# Reading an Antibody Interface on a Bacterial Hydrolase, Mutation by Mutation

The target is a hydrolase from bacteria, and the binder is an antibody Fv with a heavy and a light chain. The site poses a mixed chemical problem: positive and negative side chains sit close to a greasy patch, so a binder must match charges in some places and exclude water in others.

Target sequence: MKPNRVIYVDVDDTLIRTAGRKQIPMPASADYVRRMHSEGNQLYCWSRGGSEYARGVCESLGIADCFVAFLPKPDVLLDDRGSDVLDYCEVILPGNASNH

Starting design, heavy then light chain: VH: EVQLQESGPSLVKPSQTLSLTCSVTGDSDFPPFWSWIRKFPGNKLEYMGYILYSGKTRYHPSLKSRISITRDTSKNQHYLQLSSVTTEDTATYYCANLYQGYWGEGTLVTVSA VL: DIVLTQSPATLSVTPGDSVSLSCRASQSVRNNLHWYQQKSHESPRLLIKYTSELESGIPSRFSGSGSGTDFTLSINSVETEDFGMYFCQQSNNFPTTFGGGTKLEIK

In silico complex, binder last:
Amino acid sequence: MKPNRVIYVDVDDTLIRTAGRKQIPMPASADYVRRMHSEGNQLYCWSRGGSEYARGVCESLGIADCFVAFLPKPDVLLDDRGSDVLDYCEVILPGNASNH
Amino acid sequence: EVQLQESGPSLVKPSQTLSLTCSVTGDSDFPPFWSWIRKFPGNKLEYMGYILYSGKTRYHPSLKSRISITRDTSKNQHYLQLSSVTTEDTATYYCANLYQGYWGEGTLVTVSA
Amino acid sequence: DIVLTQSPATLSVTPGDSVSLSCRASQSVRNNLHWYQQKSHESPRLLIKYTSELESGIPSRFSGSGSGTDFTLSINSVETEDFGMYFCQQSNNFPTTFGGGTKLEIK
């Protein structure tokens, strides 16, 4: 059966990392994105660099079609949970992407 | 270390096409964005547009009818073409990885009869 | 296009002075404001990204602050290698735009 979760995926230090002047894809994270998409989840990509940056990186990685939308990260979060907003979601570090 | 170098003619006649090459050297594995920027006399900078690693482009609206940015991944090069130039296109042209903040050395292109 | 206005156009100082350079945006660019240094016959060098984040390899005498429409680059105790042009860049809206620059020169 299909899981239908909403998954937010970061760009920097998640889909790509920087070493000096090099920008290096993180294949475990890209594979996670492809797998989650194929399983029927709704994926959103977000970045402090904004929606155009997030889209461009994902286009260049060949995974842009896996995402419903590309978003900036928020400056302000109006939410009744306050700082506990993450209590509702599973948080996965990029190093653990292949285990999920 | 990744390095960017612009090359092409330094003198172009009005109505012709300005053509420049950006050569990327060093260990550049995955550059998501490649940009072209120009600096006019008087130090005004204008962002011209970008090409993604995928080959998709986005151009400054004022240049959209005259600009083409392309790339050759096998040569690690990308190219700028600006058609129908006038003397107002005289500038120093830079290629850059603007999201990482690396710019080439720049090349002055003069448009005159 | 978002207009970035830098002031002053020229700033004449003696090494050891501390200085502040201003960049004002015509509309909010949130914190997507970056600072570059460019010396004569050299490539632009990224100093500060996202308003206040010092780029790797840049001396700690450089700092950035501000938000929205008003931004400042500060240089604490200017050194002789700091003279040159400084410009700001916004990445909040396409097309990316640049300020007109501030020339930092020796008094």
């Amino acid at each position: 059966m299909k899981p239908n979760r909403v998954i937010y995926v970061d760009v920097d230090d998640t889909l790509i990392r920087t070493a000096g002047r090099k920008q290096i894809p993180m294949p475990a994270s890209a594979d996670y994105v492809r797998r989650m998409h194929s399983e029927g989840n709704q994926l959103y990509c977000w970045s402090r660099g904004g929606s155009e940056y997030a889209r461009g990186v994902c286009e260049s990685l060949g995974i842009a079609d896996c995402f419903v939308a590309f978003l900036p990260k928020p400056d302000v979060l109006l939410d009744d949970r306050g700082s506990d907003v993450l209590d509702y979601c599973e948080v996965i570090l990029p190093g653990n992407a292949s285990n999920h | 270390e990744v390095q960017l170098q612009e090359s092409g003619p330094s003198l172009v006649k009005p109505s012709q096409t300005l053509s420049l090459t950006c050569s990327v050297t060093g260990d550049s594995d995955f550059p998501p964005f490649w940009s072209w920027i120009r600096k006019f006399p008087g130090n005004k900078l204008e962002y011209m547009g970008y090409i993604l690693y995928s080959g998709k482009t986005r151009y400054h609206p004022s240049l959209k009818s005259r600009i083409s940015i392309t790339r050759d991944t096998s040569k690690n090069q990308h190219y700028l073409q600006l058609s129908s130039v006038t003397t107002e296109d005289t500038a120093t042209y830079y290629c850059a990885n603007l999201y990482q903040g690396y710019w080439g050395e720049g090349t002055l292109v003069t448009v005159s009869a | 296009d978002i207009v970035l206005t830098q002031s002053p156009a020229t700033l004449s100082v003696t090494p050891g002075d501390s200085v502040s350079l201003s960049c004002r945006a015509s509309q909010s660019v949130r914190n997507n404001l970056h600072w570059y240094q460019q010396k004569s016959h050299e490539s632009p060098r990224l100093l500060i990204k996202y308003t206040s984040e010092l780029e790797s390899g840049i001396p700690s005498r450089f700092s950035g602050s501000g938000s929205g429409t008003d931004f400042t680059l500060s240089i604490n105790s200017v050194e002789t290698e700091d003279f040159g042009m400084y410009f700001c860049q916004q990445s909040n809206n396409f097309p990316t735009t640049f300020g007109g620059g501030t020339k930092l020169e020796i008094k």

Residues are numbered sequentially along each chain. On the target, I16, P25 and L61 offer greasy surface, E52 and E59 carry negative charge, and R21, K22 and R48 carry positive charge. In the starting model, heavy F30 sat on the greasy patch, heavy R58 and K56 paired with E52 and E59, and light E53 paired with R48.

All structures and binding outcomes here are computed predictions, not laboratory measurements. Each trial was compared with the best design so far, and a mutation was carried forward only when it took that place.

## Trial 1: light N32L

Light N32, in CDR-L1, made only slight contact with target R48. The mutation replaced this polar side chain with a greasy one of similar size.

The mutant came out ahead in the prediction and became the best design so far, so light L32 was carried forward. The leucine now rested against target G49. A plausible reason is that a nonpolar side chain suits this uncharged surface better than an amide with no clear partner.

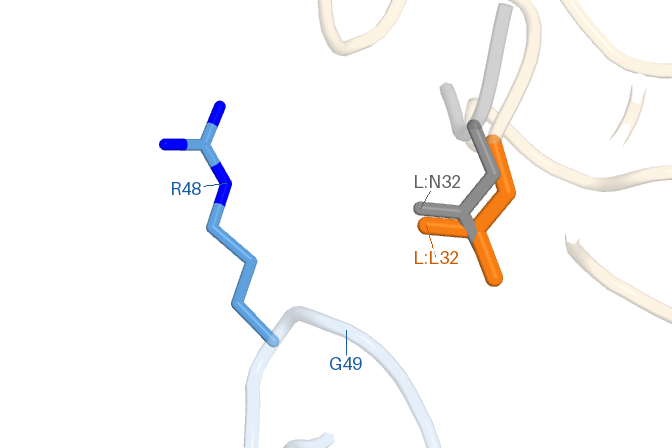
Light N32L beside target R48 and G49, with the old side chain in gray, the new one in orange and the target's residues in blue. Dashes in these pictures mark polar contacts in a single prediction; the text goes by what most predictions agree on, which may be fewer bonds.

## Trial 2: heavy F33Y / light L32E / light S91G

Heavy F33 lay against target Y53 and G56, and light L32 against G49. Light S91 only brushed G49. The mutations added a hydroxyl, introduced a negative charge and removed a small side chain, respectively.

The trio was computed to be strongly unfavorable, and the best design stayed as it was. The model placed none of the new residues reliably. Charge in place of leucine at light 32 may have hurt, but the three effects cannot be separated.

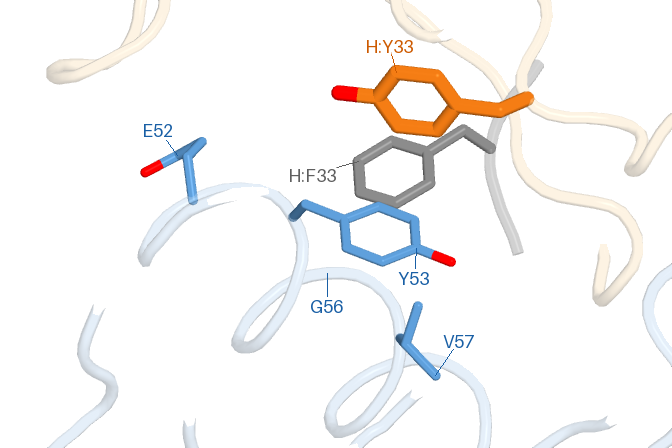
Heavy F33Y near target E52, Y53, G56 and V57.

## Trial 3: heavy Q100T / heavy Y102D / light Y50Q

In CDR-H3, heavy Q100 touched and hydrogen-bonded target Q23, while the heavy Y102 side chain bonded to the backbone of R21 and lay against that residue. Light Y50 covered R48 and G49. All three were replaced by smaller side chains.

Predicted affinity was far lower, so nothing was carried forward. No reliable new contacts could be read from the model. Losing two aromatic rings at once may have cost contact area, though no single mutation can be blamed.

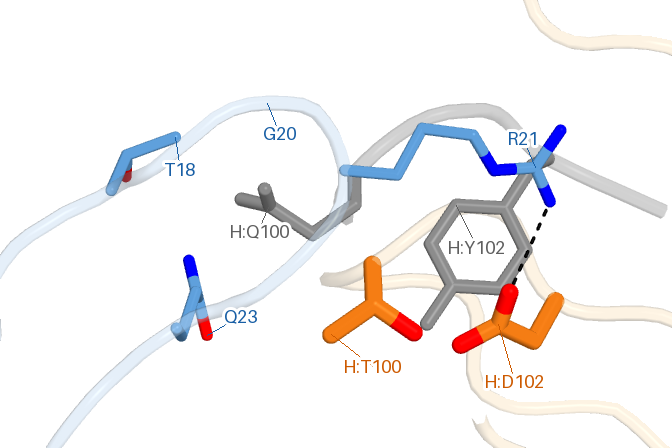
Heavy Q100T and Y102D near target T18, G20, R21 and Q23.

## Trial 4: heavy F30R / heavy Y53I / heavy Y99L

Heavy F30 filled the patch formed by target I16, P25, S60 and L61. Heavy Y53 touched S60 and bonded to it through its own backbone, and heavy Y99 met target Y53. The mutations put a positive charge at 30 and aliphatic side chains at 53 and 99.

This design fell far behind in the prediction and was dropped. The new side chains had no dependable placement. Arginine's charge is a poor match for a mostly greasy patch, which may have contributed, but the mutations were not tested apart.

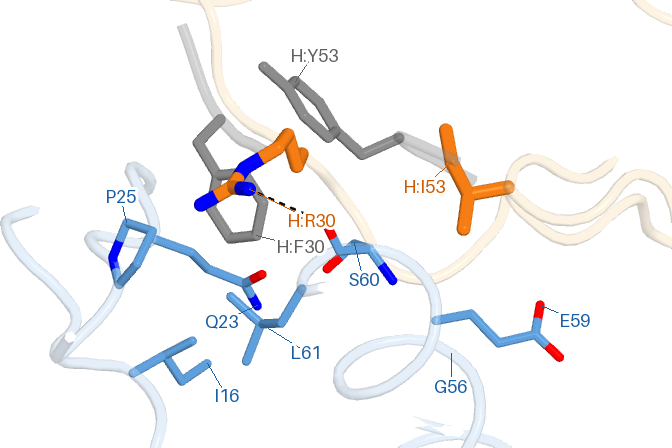
Heavy F30R and Y53I near target I16, Q23, P25, G56, E59, S60 and L61.

## Trial 5: heavy L52V

Heavy L52, in CDR-H2, nestled against target G56 and E59. Valine is also greasy, but shorter.

The small change was expected to reduce affinity greatly, and leucine was kept. Valine touched E59 and S60 instead of G56. Around it, heavy Y50 switched its hydrogen bond from E52 to E59, and heavy K56 lost its salt bridge with E59. The shorter side chain may have let its neighbors shift.

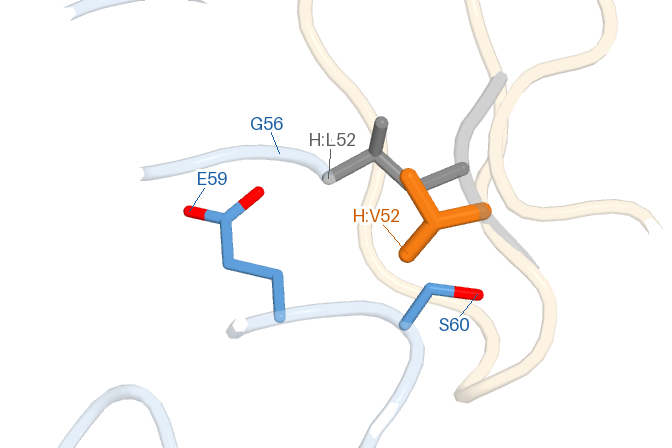
Heavy L52V near target G56, E59 and S60.

## Trial 6: heavy P32Y

Heavy P32 lay against target Q23 and V57, and its backbone hydrogen-bonded S60. Tyrosine brought a far larger, aromatic side chain to this spot in CDR-H1.

The mutant ranked far behind in the prediction, so proline remained. The model gave no trustworthy position for the tyrosine. Its bulk may not fit where the compact proline did.

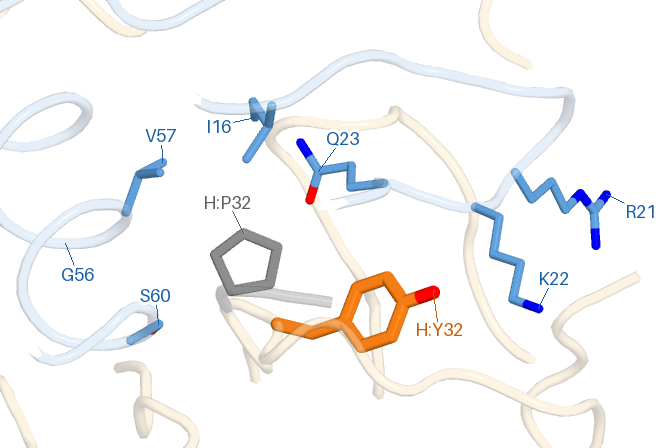
Heavy P32Y near target I16, R21, K22, Q23, G56, V57 and S60.

## Trial 7: heavy D27W / heavy F33A / heavy Y102R

Heavy D27 formed a salt bridge with target K22, F33 lay against Y53 and G56, and Y102 engaged R21. The mutations removed a negative charge, removed an aromatic ring and placed a positive charge near R21.

The combination was computed to be highly unfavorable and was not adopted. Its contacts could not be modelled with confidence. Arginine facing arginine is one likely source of repulsion, but the cost cannot be divided among the three.

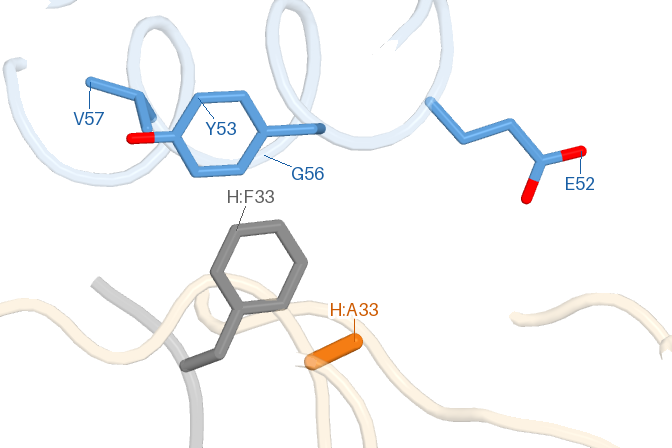
Heavy F33A near target E52, Y53, G56 and V57.

## Trial 8: heavy Y50F

Heavy Y50 touched target E52 and hydrogen-bonded it. Phenylalanine kept the ring but removed the hydroxyl.

That single change was expected to reduce affinity severely, and tyrosine stayed. The mutant's contacts were too uncertain to describe. The likely loss is the polar partner for E52, since phenylalanine's side chain cannot make that hydrogen bond.

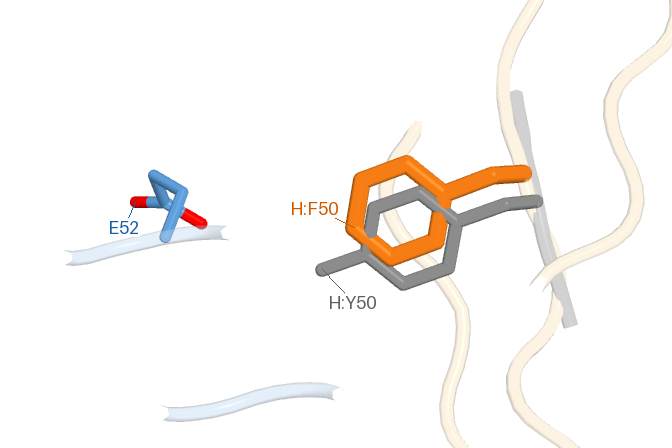
Heavy Y50F near target E52.

## Trial 9: heavy Y50E / heavy N97S / heavy Y102F

Heavy Y50 again faced target E52, N97 hydrogen-bonded Q23, and Y102 both touched R21 and bonded to its backbone. The mutations brought in a negative charge, a shorter polar side chain and a ring without its hydroxyl.

Predicted affinity dropped far below that of the best design, which was retained. E50 and S97 held no lasting target contact, while F102 still touched R21 but lost the hydrogen bond. Heavy L52 and R58 also lost contacts. Repulsion between E50 and target E52 is a reasonable suspect, not an isolated cause.

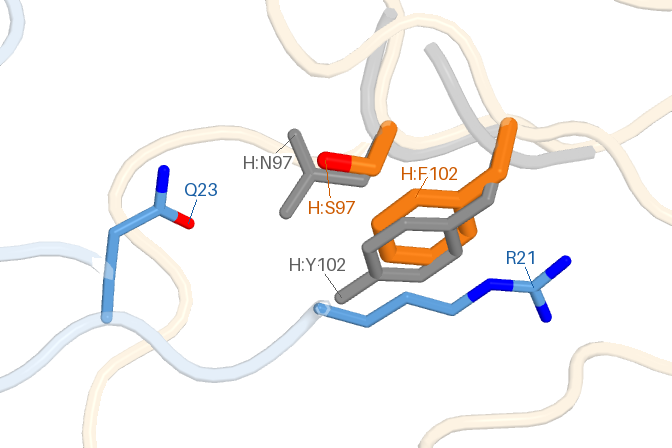
Heavy Y102F and N97S near target R21 and Q23.

## Trial 10: heavy R58N

Heavy R58 lay along target E52 and formed a salt bridge with it. Asparagine is polar but shorter and uncharged.

The outcome was far behind in the prediction, and arginine was kept. No firm contact could be assigned to N58. Losing the positive charge opposite E52 probably mattered.

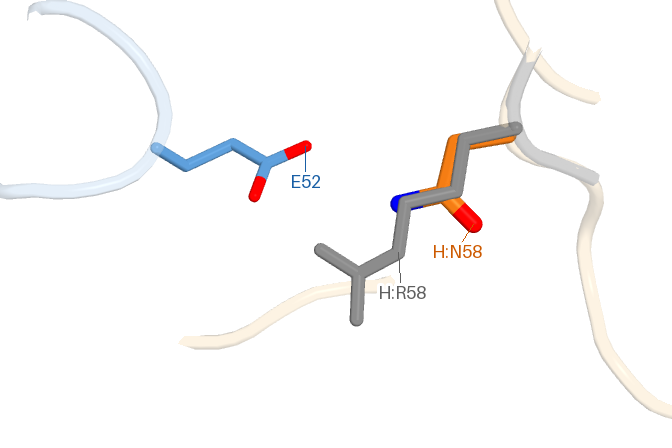
Heavy R58N near target E52, with the variant laid onto the earlier design's pose.

## Trial 11: heavy P31I / heavy Y53L / light N31H

Heavy P31 grazed target Q23, heavy Y53 touched S60 and held it by a backbone hydrogen bond, and light N31 had only marginal contact with D75. The mutations offered two aliphatic side chains and an aromatic, polar histidine.

The trio came out ahead in the prediction, and heavy I31, heavy L53 and light H31 were all carried forward in the new best design. L53 kept both contacts with S60, H31 touched R48 and hydrogen-bonded its backbone, and I31 made no steady contact. Heavy Y50 also gained a bond to R55, and S54 one to E59, while V2 and N97 lost theirs. H31's new contacts may have helped, but the gain belongs to the group.

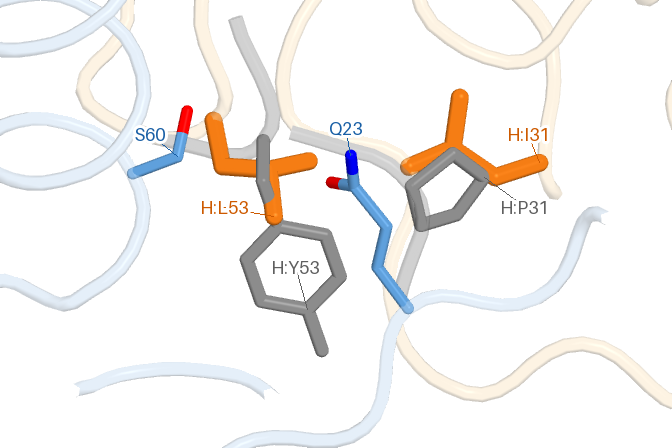
Heavy Y53L and P31I near target Q23 and S60.

## Trial 12: heavy L53Y / light H31F / light L32N

Here heavy L53 held target S60, light H31 engaged R48, and light L32 covered G49. Two mutations restored starting residues, heavy Y53 and light N32, while light 31 became phenylalanine.

The design was computed to be much less favorable, so the three residues stayed. Y53 touched S60 without the backbone hydrogen bond, F31 had only faint contact with D75, and N32 skimmed R48 and G49. Phenylalanine cannot replace histidine's side-chain hydrogen bond, one possible part of a shared loss.

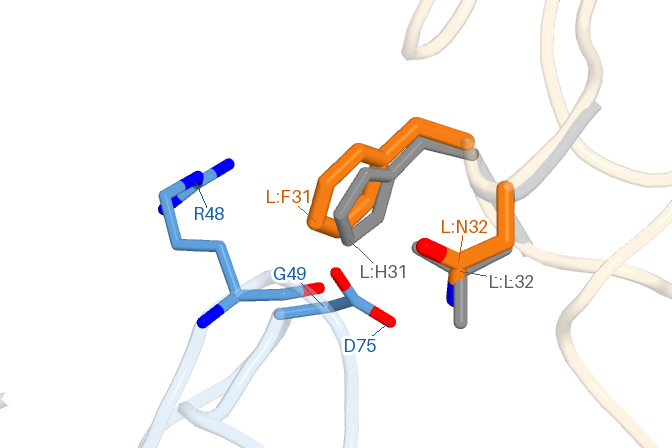
Light H31F and L32N near target R48, G49 and D75.

## Trial 13: heavy L52E / light Y50R / light E53M

Heavy L52 rested on target G56 and E59, light Y50 on G49, and light E53 formed a salt bridge with R48. The mutations altered the charge at all three positions.

Predicted affinity was far lower, and the best design was unchanged. The new contacts could not be resolved. The charges looked mismatched, with E52 on the heavy chain near target E59, but the contributions remain tangled.

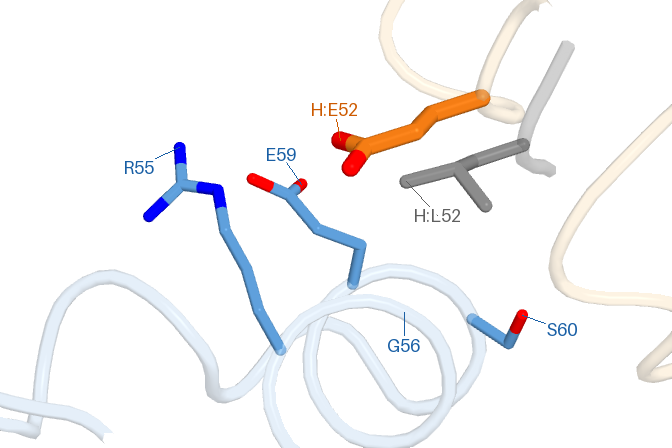
Heavy L52E near target R55, G56, E59 and S60.

## Trial 14: heavy L53H

Heavy L53 touched target S60 and hydrogen-bonded it through its backbone. Histidine tested a polar ring at the same position.

It came out behind in the prediction, by a plain rather than a large margin, and leucine stayed. H53 kept both contacts with S60, but nearby heavy S54 lost its hydrogen bond to E59. That loss may account for some of the drop.

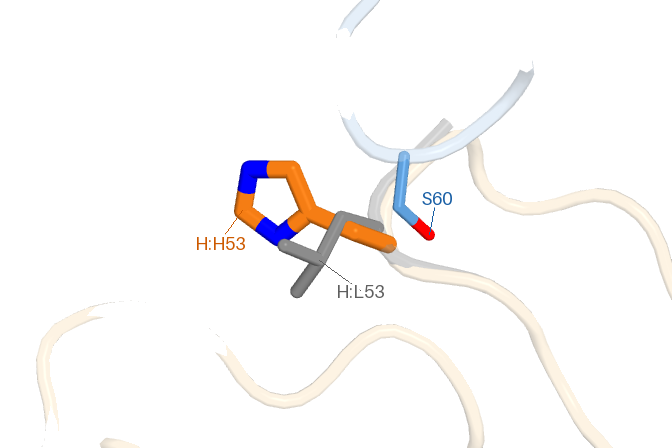
Heavy L53H near target S60.

## Trial 15: heavy R58K

Heavy R58 still paired with target E52. Lysine kept the positive charge on a different side chain.

The prediction was essentially level, so the best design was not replaced. K58 preserved both the contact and the salt bridge, although heavy Y50 lost its bond to R55. Retained charge likely explains the tolerance.

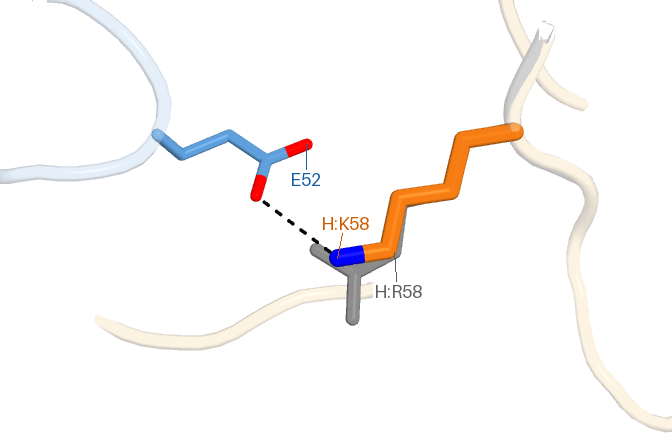
Heavy R58K near target E52.

## Trial 16: light E55D

Light E55, in CDR-L2, came only marginally near target R21. Aspartate kept the negative charge but shortened the side chain.

No meaningful change in affinity was predicted, and glutamate remained. D55 formed a salt bridge with R21, while heavy Y50 lost its bond to R55. The contacts do not show why the added salt bridge brought no net gain.

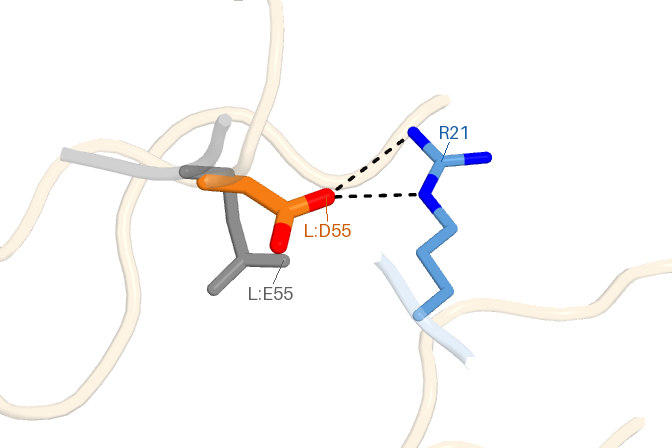
Light E55D near target R21.

## Trial 17: heavy L52Y / heavy Y102N / light S91G

Heavy L52 lay on target G56 and E59, and Y102 touched R21 and bonded to its backbone. Light S91 had no steady contact. The mutations enlarged position 52, removed the ring at 102 and trimmed 91 to glycine.

The result was far behind in the prediction, and none was kept. Y52 held G56 and E59 and even gained a hydrogen bond to E52, but N102 was left with only slight contact with R21. Losing the aromatic ring at 102 may have outweighed the gain at 52.

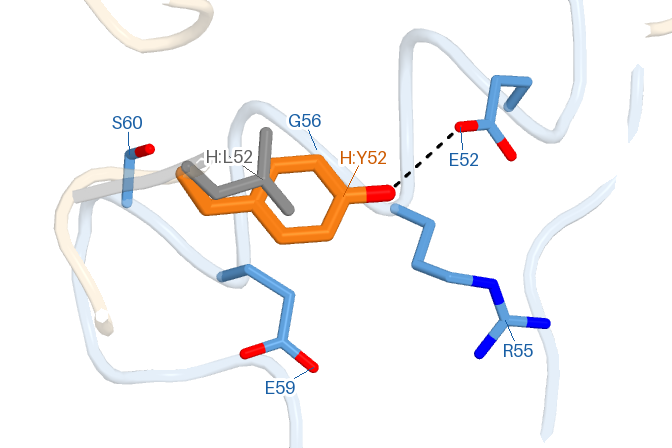
Heavy L52Y near target E52, R55, G56, E59 and S60.

## Trial 18: heavy F30Y

Heavy F30 now spanned target I16, Q23, P25, V57, S60 and L61. Tyrosine kept the ring and added a hydroxyl.

The mutant was expected to reduce affinity, a clear but not extreme loss, and phenylalanine stayed. Y30 kept most contacts and gained a hydrogen bond to the backbone of V57, yet heavy Y50 and S54 lost bonds to R55 and E59. A polar group in a largely greasy patch may carry a cost.

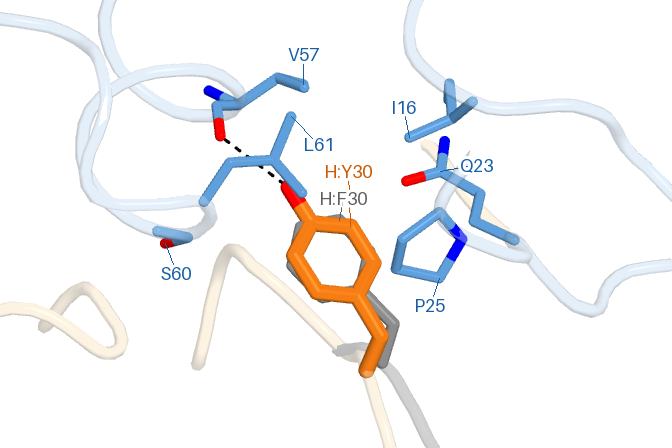
Heavy F30Y near target I16, Q23, P25, V57, S60 and L61.

## The final design

The overall best was the design from trial 11, carrying light N32L, heavy P31I, heavy Y53L and light N31H. Its predicted affinity was far higher than the start's, though its modelled interface deserves only moderate confidence.

Final design, heavy then light chain: VH: EVQLQESGPSLVKPSQTLSLTCSVTGDSDFIPFWSWIRKFPGNKLEYMGYILLSGKTRYHPSLKSRISITRDTSKNQHYLQLSSVTTEDTATYYCANLYQGYWGEGTLVTVSA VL: DIVLTQSPATLSVTPGDSVSLSCRASQSVRHLLHWYQQKSHESPRLLIKYTSELESGIPSRFSGSGSGTDFTLSINSVETEDFGMYFCQQSNNFPTTFGGGTKLEIK

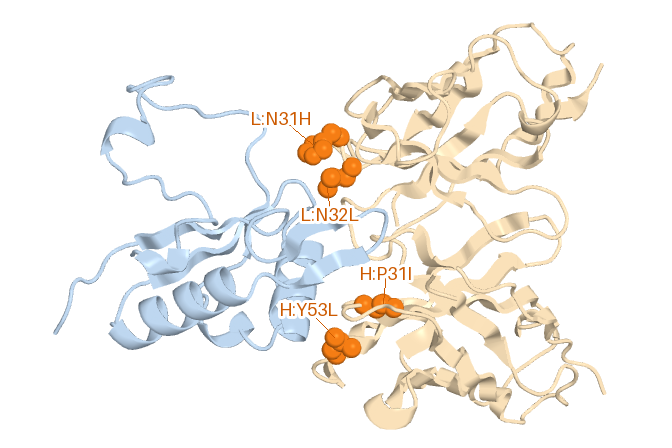
The whole final complex, with the target in pale blue, the binder in pale orange and the side chains that differ from the start as orange spheres.

## What this target wants from a binder

The predictions favored a heavy chain that answers target E52 with two kinds of chemistry. Position 58 needed a positive charge: arginine and lysine were level, while asparagine failed. Position 50 favored tyrosine, and removing its hydroxyl alone was very costly.

The greasy contacts were exacting. Heavy 30 favored phenylalanine over tyrosine, heavy 52 favored leucine over valine, and heavy 32 favored compact proline over tyrosine. At heavy 53, leucine beat histidine directly; its advantage over tyrosine rests on grouped mutations. Aromatic residues at heavy 33 and 102 also look valuable, but every change there came with others.

On the light chain, leucine at 32 was favored over asparagine. Histidine at 31 is promising for its contacts with R48, though never tested alone. Position 55 accepted either acid. Keeping light Y50 and E53 is prudent, on grouped evidence only.

The predictions advise against removing the charge that faces E52, placing negative charge near E52 or E59, or assuming that one new polar contact will repay a disturbed neighborhood.